Q: What is the target?

A: A Vibrio protein of the pyocin activator PrtN family, or possibly one domain of it. Its site combines a helix with neighbouring loops and strands. The structures and all effects on binding described here are computed, not measured in a laboratory.

Q: The target sequence is: MSSFSKRVIENKNRKLDISRLTITHHLLMVQFSNRVVISIEEIADTYLGMSAATAKRRAKSGDLPFPVFKMGESAKSPFVVHVDDLASYIDFKCKQAESLWRDFQ

The starting binder, an 82-residue miniprotein, is: SFEGLRRLLHHVASMIYEKVSPKLKKRAKKLIKRIEKVPSGDYEEAREIVKELMKVAEKEAPPSYEFLKYVLEYVEEQIANN

Co-folded model of the target and the binder:
């Protein structure tokens, strides 16, 4: 078993402290119907502002703003992100935006 | 913090209330009131609230049910560490 398979198993059993249990996390679980991992292709436009092709290239080079991994062994297996990490990224961007907005008040 | 947990539970319970059929809305509304009144730091009462929310959500709000499993795990850890 490789380290990425160990990460998937650990994420299924991961204990979350309250700082990672957020409204955003719950909303994403509702949006994606209980999916724990989400393909970067399906979120590229909405959450990353880039094409699916660009997102795949950046996933391969480690240039996305959160960790990504493959569930399968094949080269065609999609890159995915854990819903916790996507939620954390969204919350970070919201915090950044709030900080800039307050600076203009 | 306990107040962070209260806000999270209030959010989840409110979404369950909006999602479920009329026969379950009354139970969900009562649970929202319980969340608002639970004393700060009373993780044992919070655990009971989470368990009841899970019963309400299980069939009609499955994503919220799955999320509440994580919340229950966190609350049980807080109880065990005290």
């Amino acid at each position: 078993m490789s380290s990425f398979s160990k990460r998937v198993i650990e994420n299924k059993n991961r204990k979350l402290d309250i700082s990672r249990l957020t409204i955003t996390h719950h909303l994403l679980m509702v949006q994606f119907s209980n999916r724990v991992v989400i393909s970067i292709e399906e979120i590229a436009d909405t959450y990353l502002g880039m094409s699916a092709a660009t997102a795949k290239r950046r996933a391969k080079s480690g240039d996305l703003p959160f960790p990504v991994f493959k569930m399968g062994e094949s080269a065609k297996s999609p890159f995915v992100v854990h819903v916790d990490d996507l939620a954390s990224y969204i919350d970070f961007k919201c915090k950044q935006a709030e900080s800039l907005w307050r600076d203009f008040q | 913090s306990f107040e962070g947990l209260r806000r999270l539970l209030h959010h989840v319970a409110s979404m369950i209330y909006e999602k479920v059929s009329p026969k379950l809305k009354k139970r969900a509304k009562k649970l929202i009131k319980r969340i608002e009144k639970v004393p700060s730091g009373d993780y044992e009462e919070a655990r009971e609230i989470v368990k009841e929310l899970m019963k309400v959500a299980e069939k009609e709000a499955p994503p919220s049910y799955e999320f509440l499993k994580y919340v229950l795990e966190y609350v049980e850890e807080q109880i065990a560490n005290n």

How do they meet?

A: The binder's helix 1 lies against target Leu21 and the helix bearing Ile23, His26, Leu27 and Val30. Its helix 4 runs from target Asn34 past Met29 to Lys15. This design is the first running best.

Q: The first trial puts glutamine in place of Phe67 and tyrosine in place of Glu73, both in binder helix 4. What happens?

A: Predicted affinity is much lower, and the variant cannot be placed reliably. Phe67 sat against target Leu21, His25, His26 and Met29, and Glu73 against Lys15. Polar glutamine probably suits that largely nonpolar pocket poorly, though either swap could be responsible. Neither is kept.

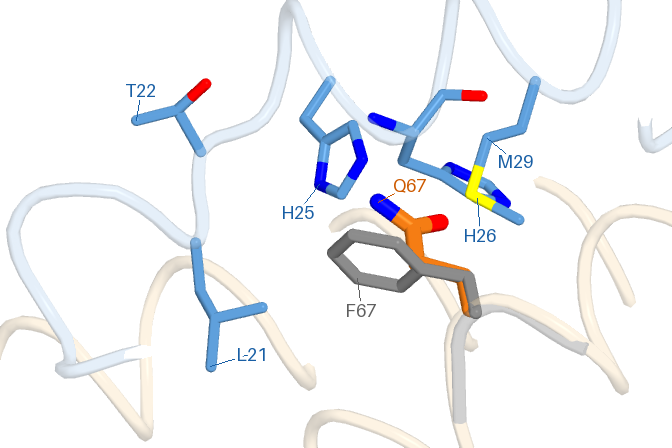
Glutamine in place of Phe67, laid onto the earlier pose near target Leu21, His25, His26 and Met29, with the old side chain gray, the new one orange and target residues blue. Here and below, any dashes link polar atoms that lie close in one sampled model; some don't hold up in repeat predictions, and the text doesn't count them.

Q: What about asparagine in place of Gly4 and valine in place of Met15, in helix 1?

A: The pair is predicted to boost binding and becomes the running best. Position 4 makes no lasting contact either way. Met15 reached target His26, Leu27 and Val30, whereas the shorter valine meets only His26, so the contacts do not explain the gain.

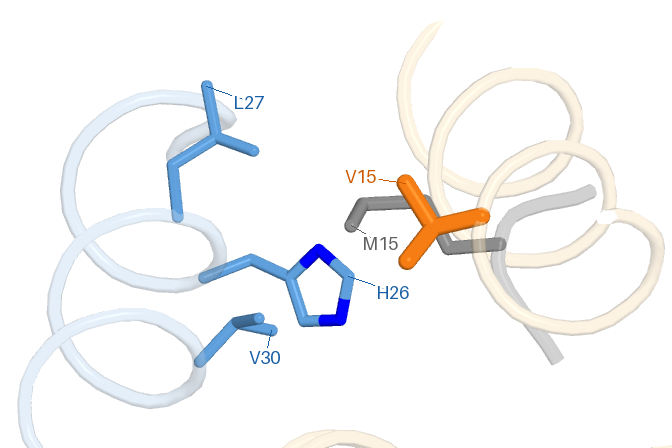
Valine in place of Met15, beside target His26, Leu27 and Val30.

Q: And isoleucine in place of Leu8, leucine in place of Phe67 and aspartate in place of Tyr74?

A: This is expected to be a far weaker binder, with no dependable pose, and is dropped. All three original residues touched target Leu21, with Leu8 also meeting Thr22 and Ile23, and Tyr74 meeting Ile18. Reshaping that cluster while adding a charge may spoil its hydrophobic fit.

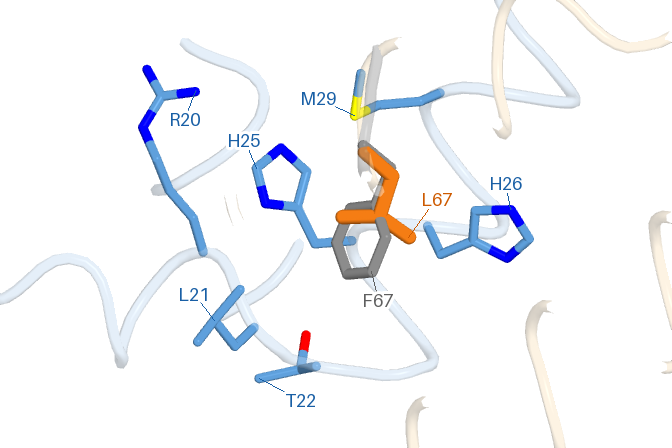
Leucine in place of Phe67, laid onto the earlier pose near target Leu21, His25, His26 and Met29.

Q: How do glutamate in place of Arg27, lysine in place of Glu44 and phenylalanine in place of Glu77 fare?

A: They are predicted to boost binding greatly, and all join the running best. Positions 27 and 44, in helices 2 and 3, stay clear of the target. Glu77 had no steady partner in the preceding design, but Phe77 lies against target Ile9, Glu10, Asn11, Arg14 and Leu16. Binder Pro63, Glu73 and Tyr74 also gain target Met29, Leu16 and Ile9, respectively. A ring covering the nonpolar parts of these strands is the likeliest cause, though this trial does not isolate it.

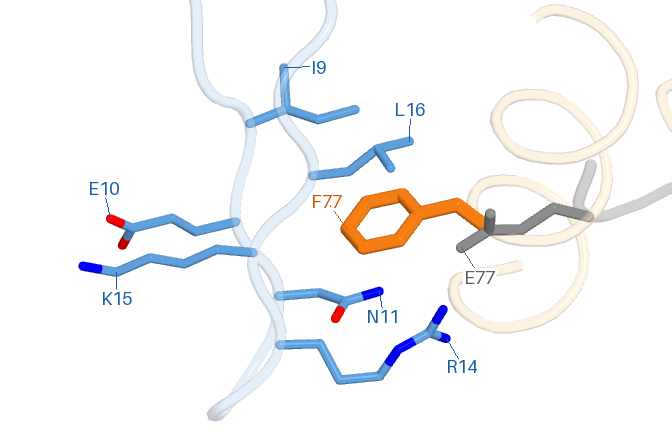
Phenylalanine in place of Glu77, near target Ile9, Asn11, Arg14 and Leu16.

Q: What comes of glutamate in place of Pro22 and arginine in place of Lys30, in helix 2?

A: Predicted affinity is essentially unchanged. Neither position engages the target before or after, and the running best stays as it is.

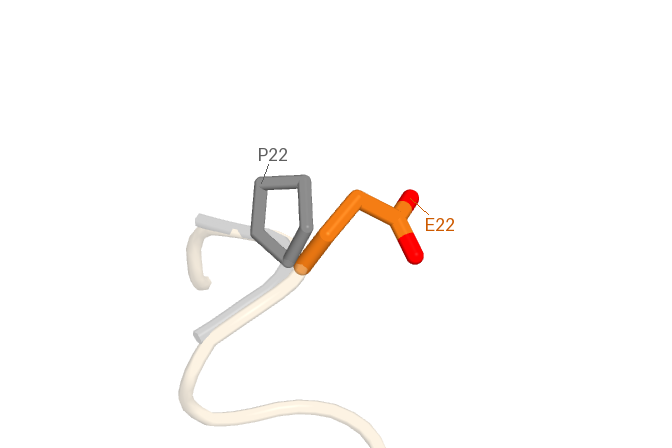
Glutamate in place of Pro22, with no target residue near enough to draw.

Q: Now glutamine in place of His11, glutamate in place of Arg47 and serine in place of Glu66?

A: Predicted affinity is higher, making this the running best. Gln11 keeps histidine's hydrogen bond to target His26 and its contacts with Ile23 and Leu27, while resting less on His26. Ser66 hydrogen bonds to target Asn34, which glutamate only leaned against, and binder Phe77 adds target Lys15. Position 47 stays off the interface. The new bond may help, but the credit cannot be divided.

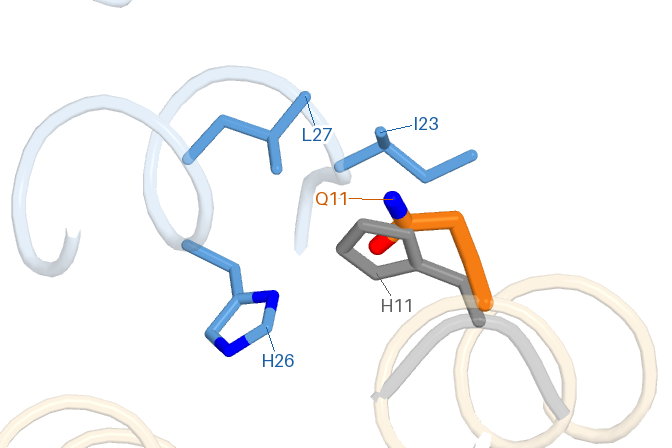
Glutamine in place of His11, beside target Ile23, His26 and Leu27.

Q: What follows from isoleucine in place of Val15 and asparagine in place of Ser64?

A: They are predicted to diminish binding sharply and are discarded, with the pose left uncertain. Both original residues touched target His26, and Ser64 hydrogen bonded to it. Asparagine may be too bulky to preserve that bond. Size alone is less convincing at position 15, which earlier accommodated methionine.

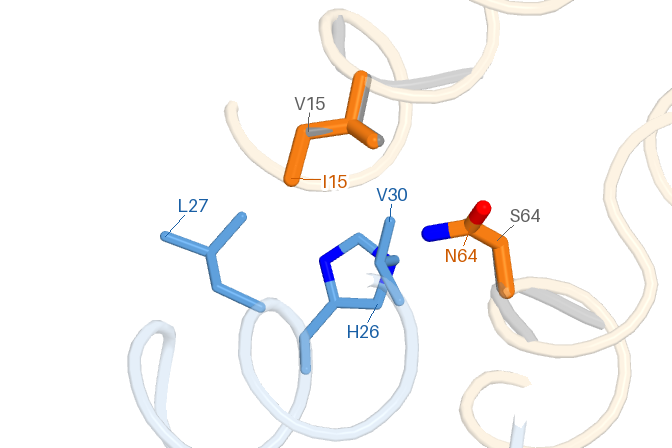
Isoleucine in place of Val15 and asparagine in place of Ser64, laid onto the earlier pose near target His26, Leu27 and Val30.

Q: Suppose we have histidine in place of Gln11, histidine in place of Leu24 and glutamate in place of Phe77?

A: A much weaker binder is expected, so the running best stands. His11 recovers its earlier contacts, and position 24 remains away from the target. Glu77 only grazes target Lys15 and Leu16, giving up Ile9, Asn11 and Arg14. Binder Tyr70 gains target Leu21 but loses a hydrogen bond to Arg20, and binder Pro63 leaves Met29 and Asn34. Removing the ring plausibly loosens helix 4.

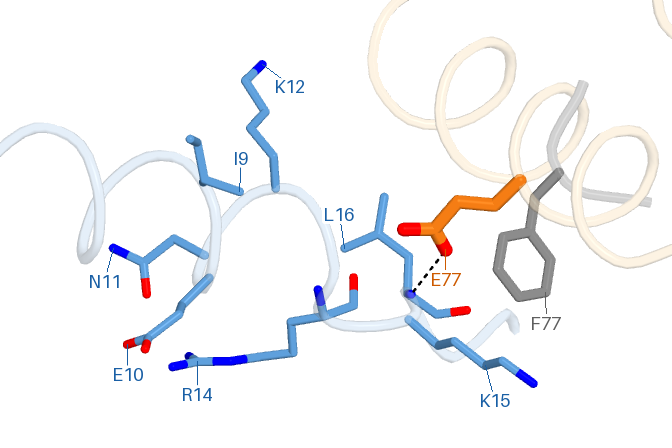
Glutamate in place of Phe77, near target Ile9, Asn11, Arg14, Lys15 and Leu16.

Q: And tyrosine in place of Leu8 with glutamate in place of Gln78?

A: Predicted affinity is far lower, no trustworthy pose emerges, and both are dropped. Gln78, in helix 4, merely brushed target Ile9, while Leu8 nestled against Leu21, Thr22 and Ile23. Tyrosine may not match a space shaped for leucine.

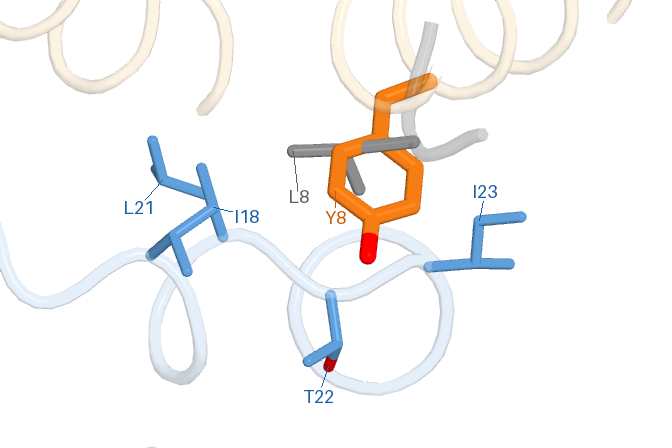
Tyrosine in place of Leu8, near target Leu21, Thr22 and Ile23.

Q: What about glutamate in place of Gln11, lysine in place of Tyr70 and methionine in place of Phe77?

A: These are predicted to diminish binding heavily and are not kept. Glu11 still hydrogen bonds to target His26 but loses Leu27. Lys70 keeps target Met29 and gains Leu21 and His25, yet gives up tyrosine's bond to Arg20. Met77 finds no stable contact, and binder Glu73 and Tyr74 lose target Leu16, with Tyr74 also leaving Ile9. A flexible chain seems a poor substitute for the flat ring.

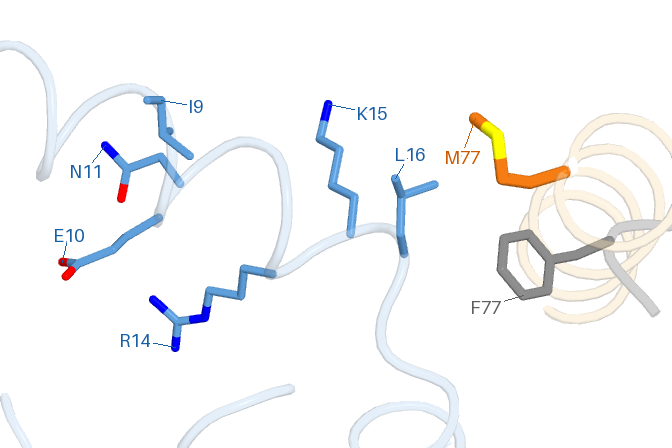
Methionine in place of Phe77, near target Ile9, Asn11, Arg14 and Leu16.

Q: How about glutamate in place of Leu8 and arginine in place of Gln78?

A: The variant is expected to be a far weaker binder and is set aside, its position on the target unresolved. Gln78 had little contact to lose, but glutamate would put a charge against target Leu21 and Ile23, which is probably costly.

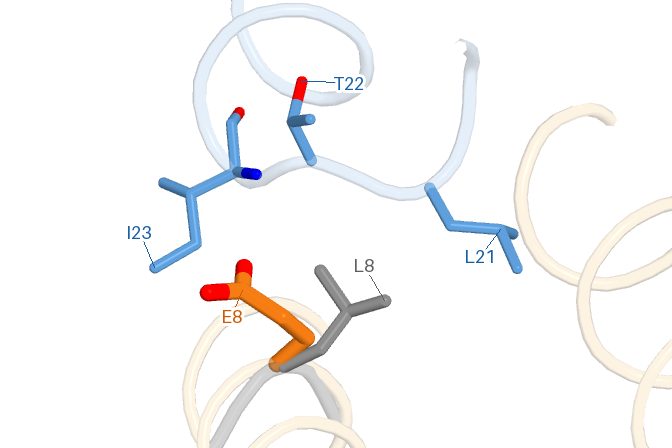
Glutamate in place of Leu8, laid onto the earlier pose near target Leu21, Thr22 and Ile23.

Q: Take arginine in place of Lys19, methionine in place of Phe67 and isoleucine in place of Phe77. What results?

A: Much lower predicted affinity and no reliable pose, so none carries forward. Lys19, in helix 1, only skimmed target Val30. The rings filled the pocket beside target Met29 and covered the strand patch around Ile9. Their replacements are also hydrophobic, suggesting that shape matters too.

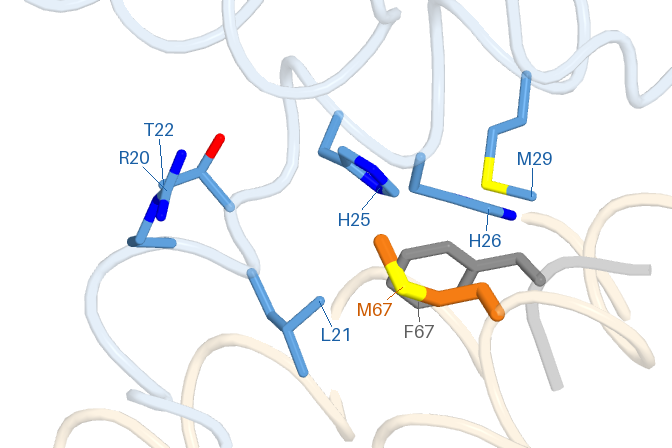
Methionine in place of Phe67, near target Leu21, His25, His26 and Met29.

Q: And alanine in place of Gln11 with tyrosine in place of Phe67?

A: Together they are predicted to diminish binding greatly, leaving the running best unchanged. Ala11 keeps target Ile23 but loses Leu27 and the His26 hydrogen bond. Tyr67 retains phenylalanine's contacts and adds hydrogen bonds to the backbone of target Arg20 and Thr22, while binder Pro63 loses target Met29 and Tyr74 loses Ile9. The missing His26 bond may be the cause, or the hydroxyl may shift helix 4.

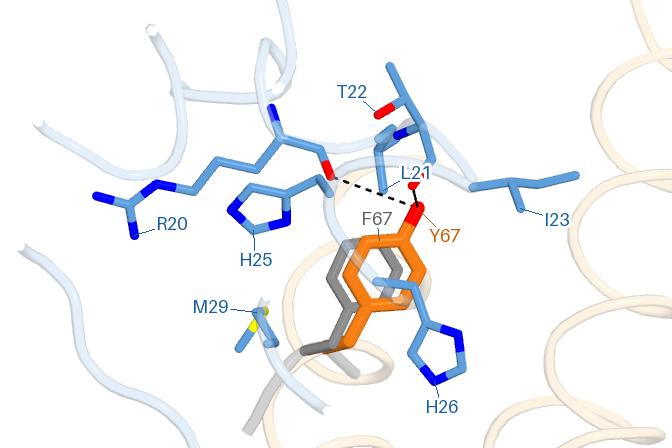
Tyrosine in place of Phe67, near target Arg20, Leu21, Thr22, His26 and Met29.

Q: What of methionine in place of Leu8, aspartate in place of Glu73 and methionine in place of Phe77?

A: Predicted affinity ends up far lower, and the swaps are dropped. Met8 holds only target Leu21, the shorter Asp73 no longer reaches Leu16, and Met77 retains only Ile9. Binder Tyr74 loses target Ile9 and Leu16, and binder Asn81 loses Asn11. Both helices apparently fit less closely.

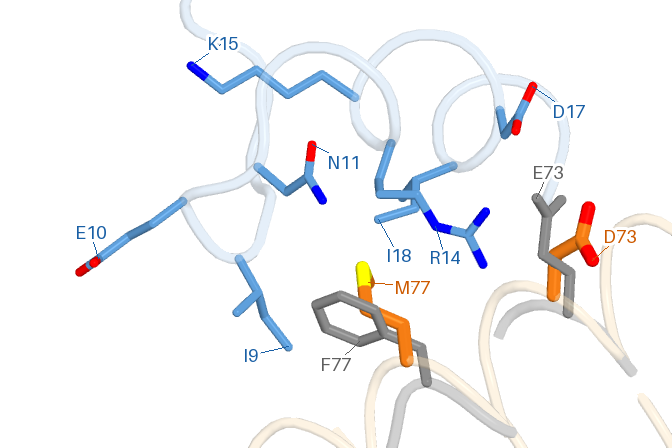
Methionine in place of Phe77 and aspartate in place of Glu73, near target Ile9, Asn11, Arg14 and Lys15.

Q: And methionine in place of Pro63 with valine in place of Phe67?

A: That should make a much weaker binder by prediction, with no credible pose, and it is not kept. Pro63 tucked against target Met29, Val30, Ser33 and Asn34. Methionine could crowd that spot, while valine probably leaves the neighbouring pocket underfilled.

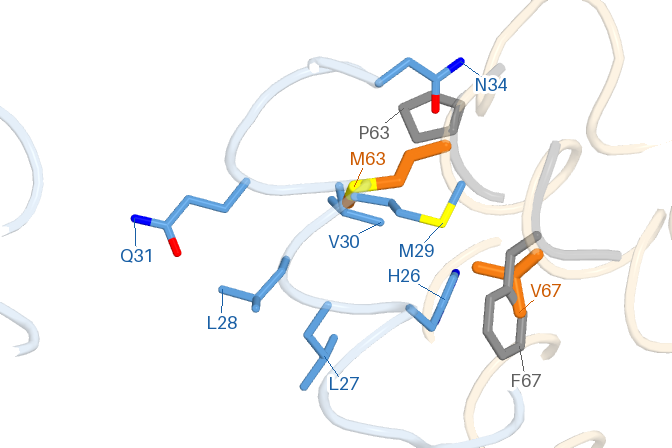
Methionine in place of Pro63 and valine in place of Phe67, laid onto the earlier pose near target His26, Met29, Val30 and Asn34.

Q: What happens with glutamate in place of Ser66 and glutamate in place of Phe77?

A: They are predicted to diminish binding steeply, and neither stays. Glu66 touches target Asn34 without serine's hydrogen bond, and Glu77 has no lasting partner. Binder Pro63, Glu73 and Tyr74 lose target Met29, Leu16 and Ile9, the contacts that arrived with Phe77. This supports the idea that the ring steadies helix 4.

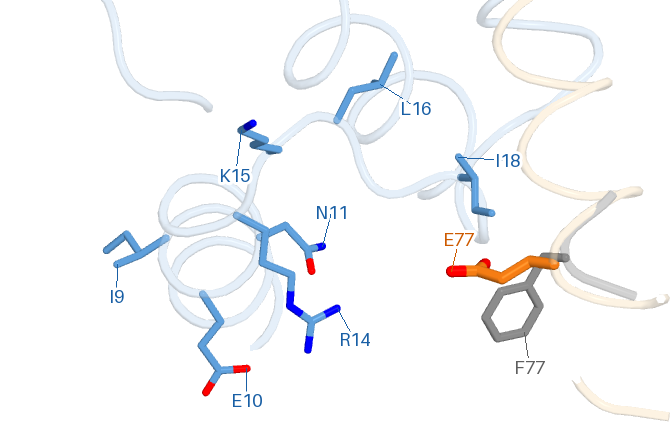
Glutamate in place of Phe77, near target Ile9, Asn11, Arg14 and Leu16.

Q: Which design is best overall?

A: The one from the sixth trial, carrying Asn4, Gln11, Val15, Glu27, Lys44, Glu47, Ser66 and Phe77. Its interface is modelled with confidence, and its predicted affinity is far higher than the starting design's.

Its sequence is: SFENLRRLLHQVASVIYEKVSPKLKKEAKKLIKRIEKVPSGDYKEAEEIVKELMKVAEKEAPPSYSFLKYVLEYVEFQIANN

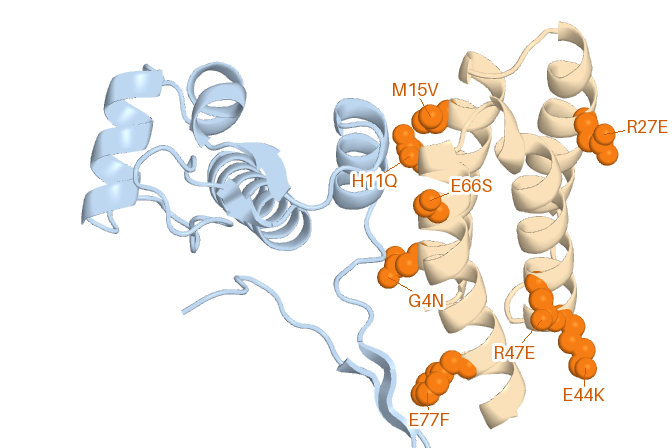
The final complex, with the target pale blue, the binder pale orange and side chains that differ from the start as orange spheres.

Q: What does this target want from a binder?

A: The predictions favor a hydrophobic core of binder Leu8, Phe67 and Tyr74 around target Leu21, with Phe77 covering the strands at Ile9 and Leu16. Around it they favor hydrogen bonds from binder Gln11 and Ser64 to target His26, Ser66 to Asn34, and Tyr70 to Arg20, plus compact Val15 and Pro63 against the target helix.

They disfavor charged or reshaped side chains at binder position 8, polar or aliphatic replacements for Phe67, and glutamate or aliphatic replacements for Phe77. Even tyrosine at 67 shows no predicted benefit in its pairing. Because every trial combines swaps, these preferences are inferences, firmest where the pattern repeats at positions 8, 67 and 77.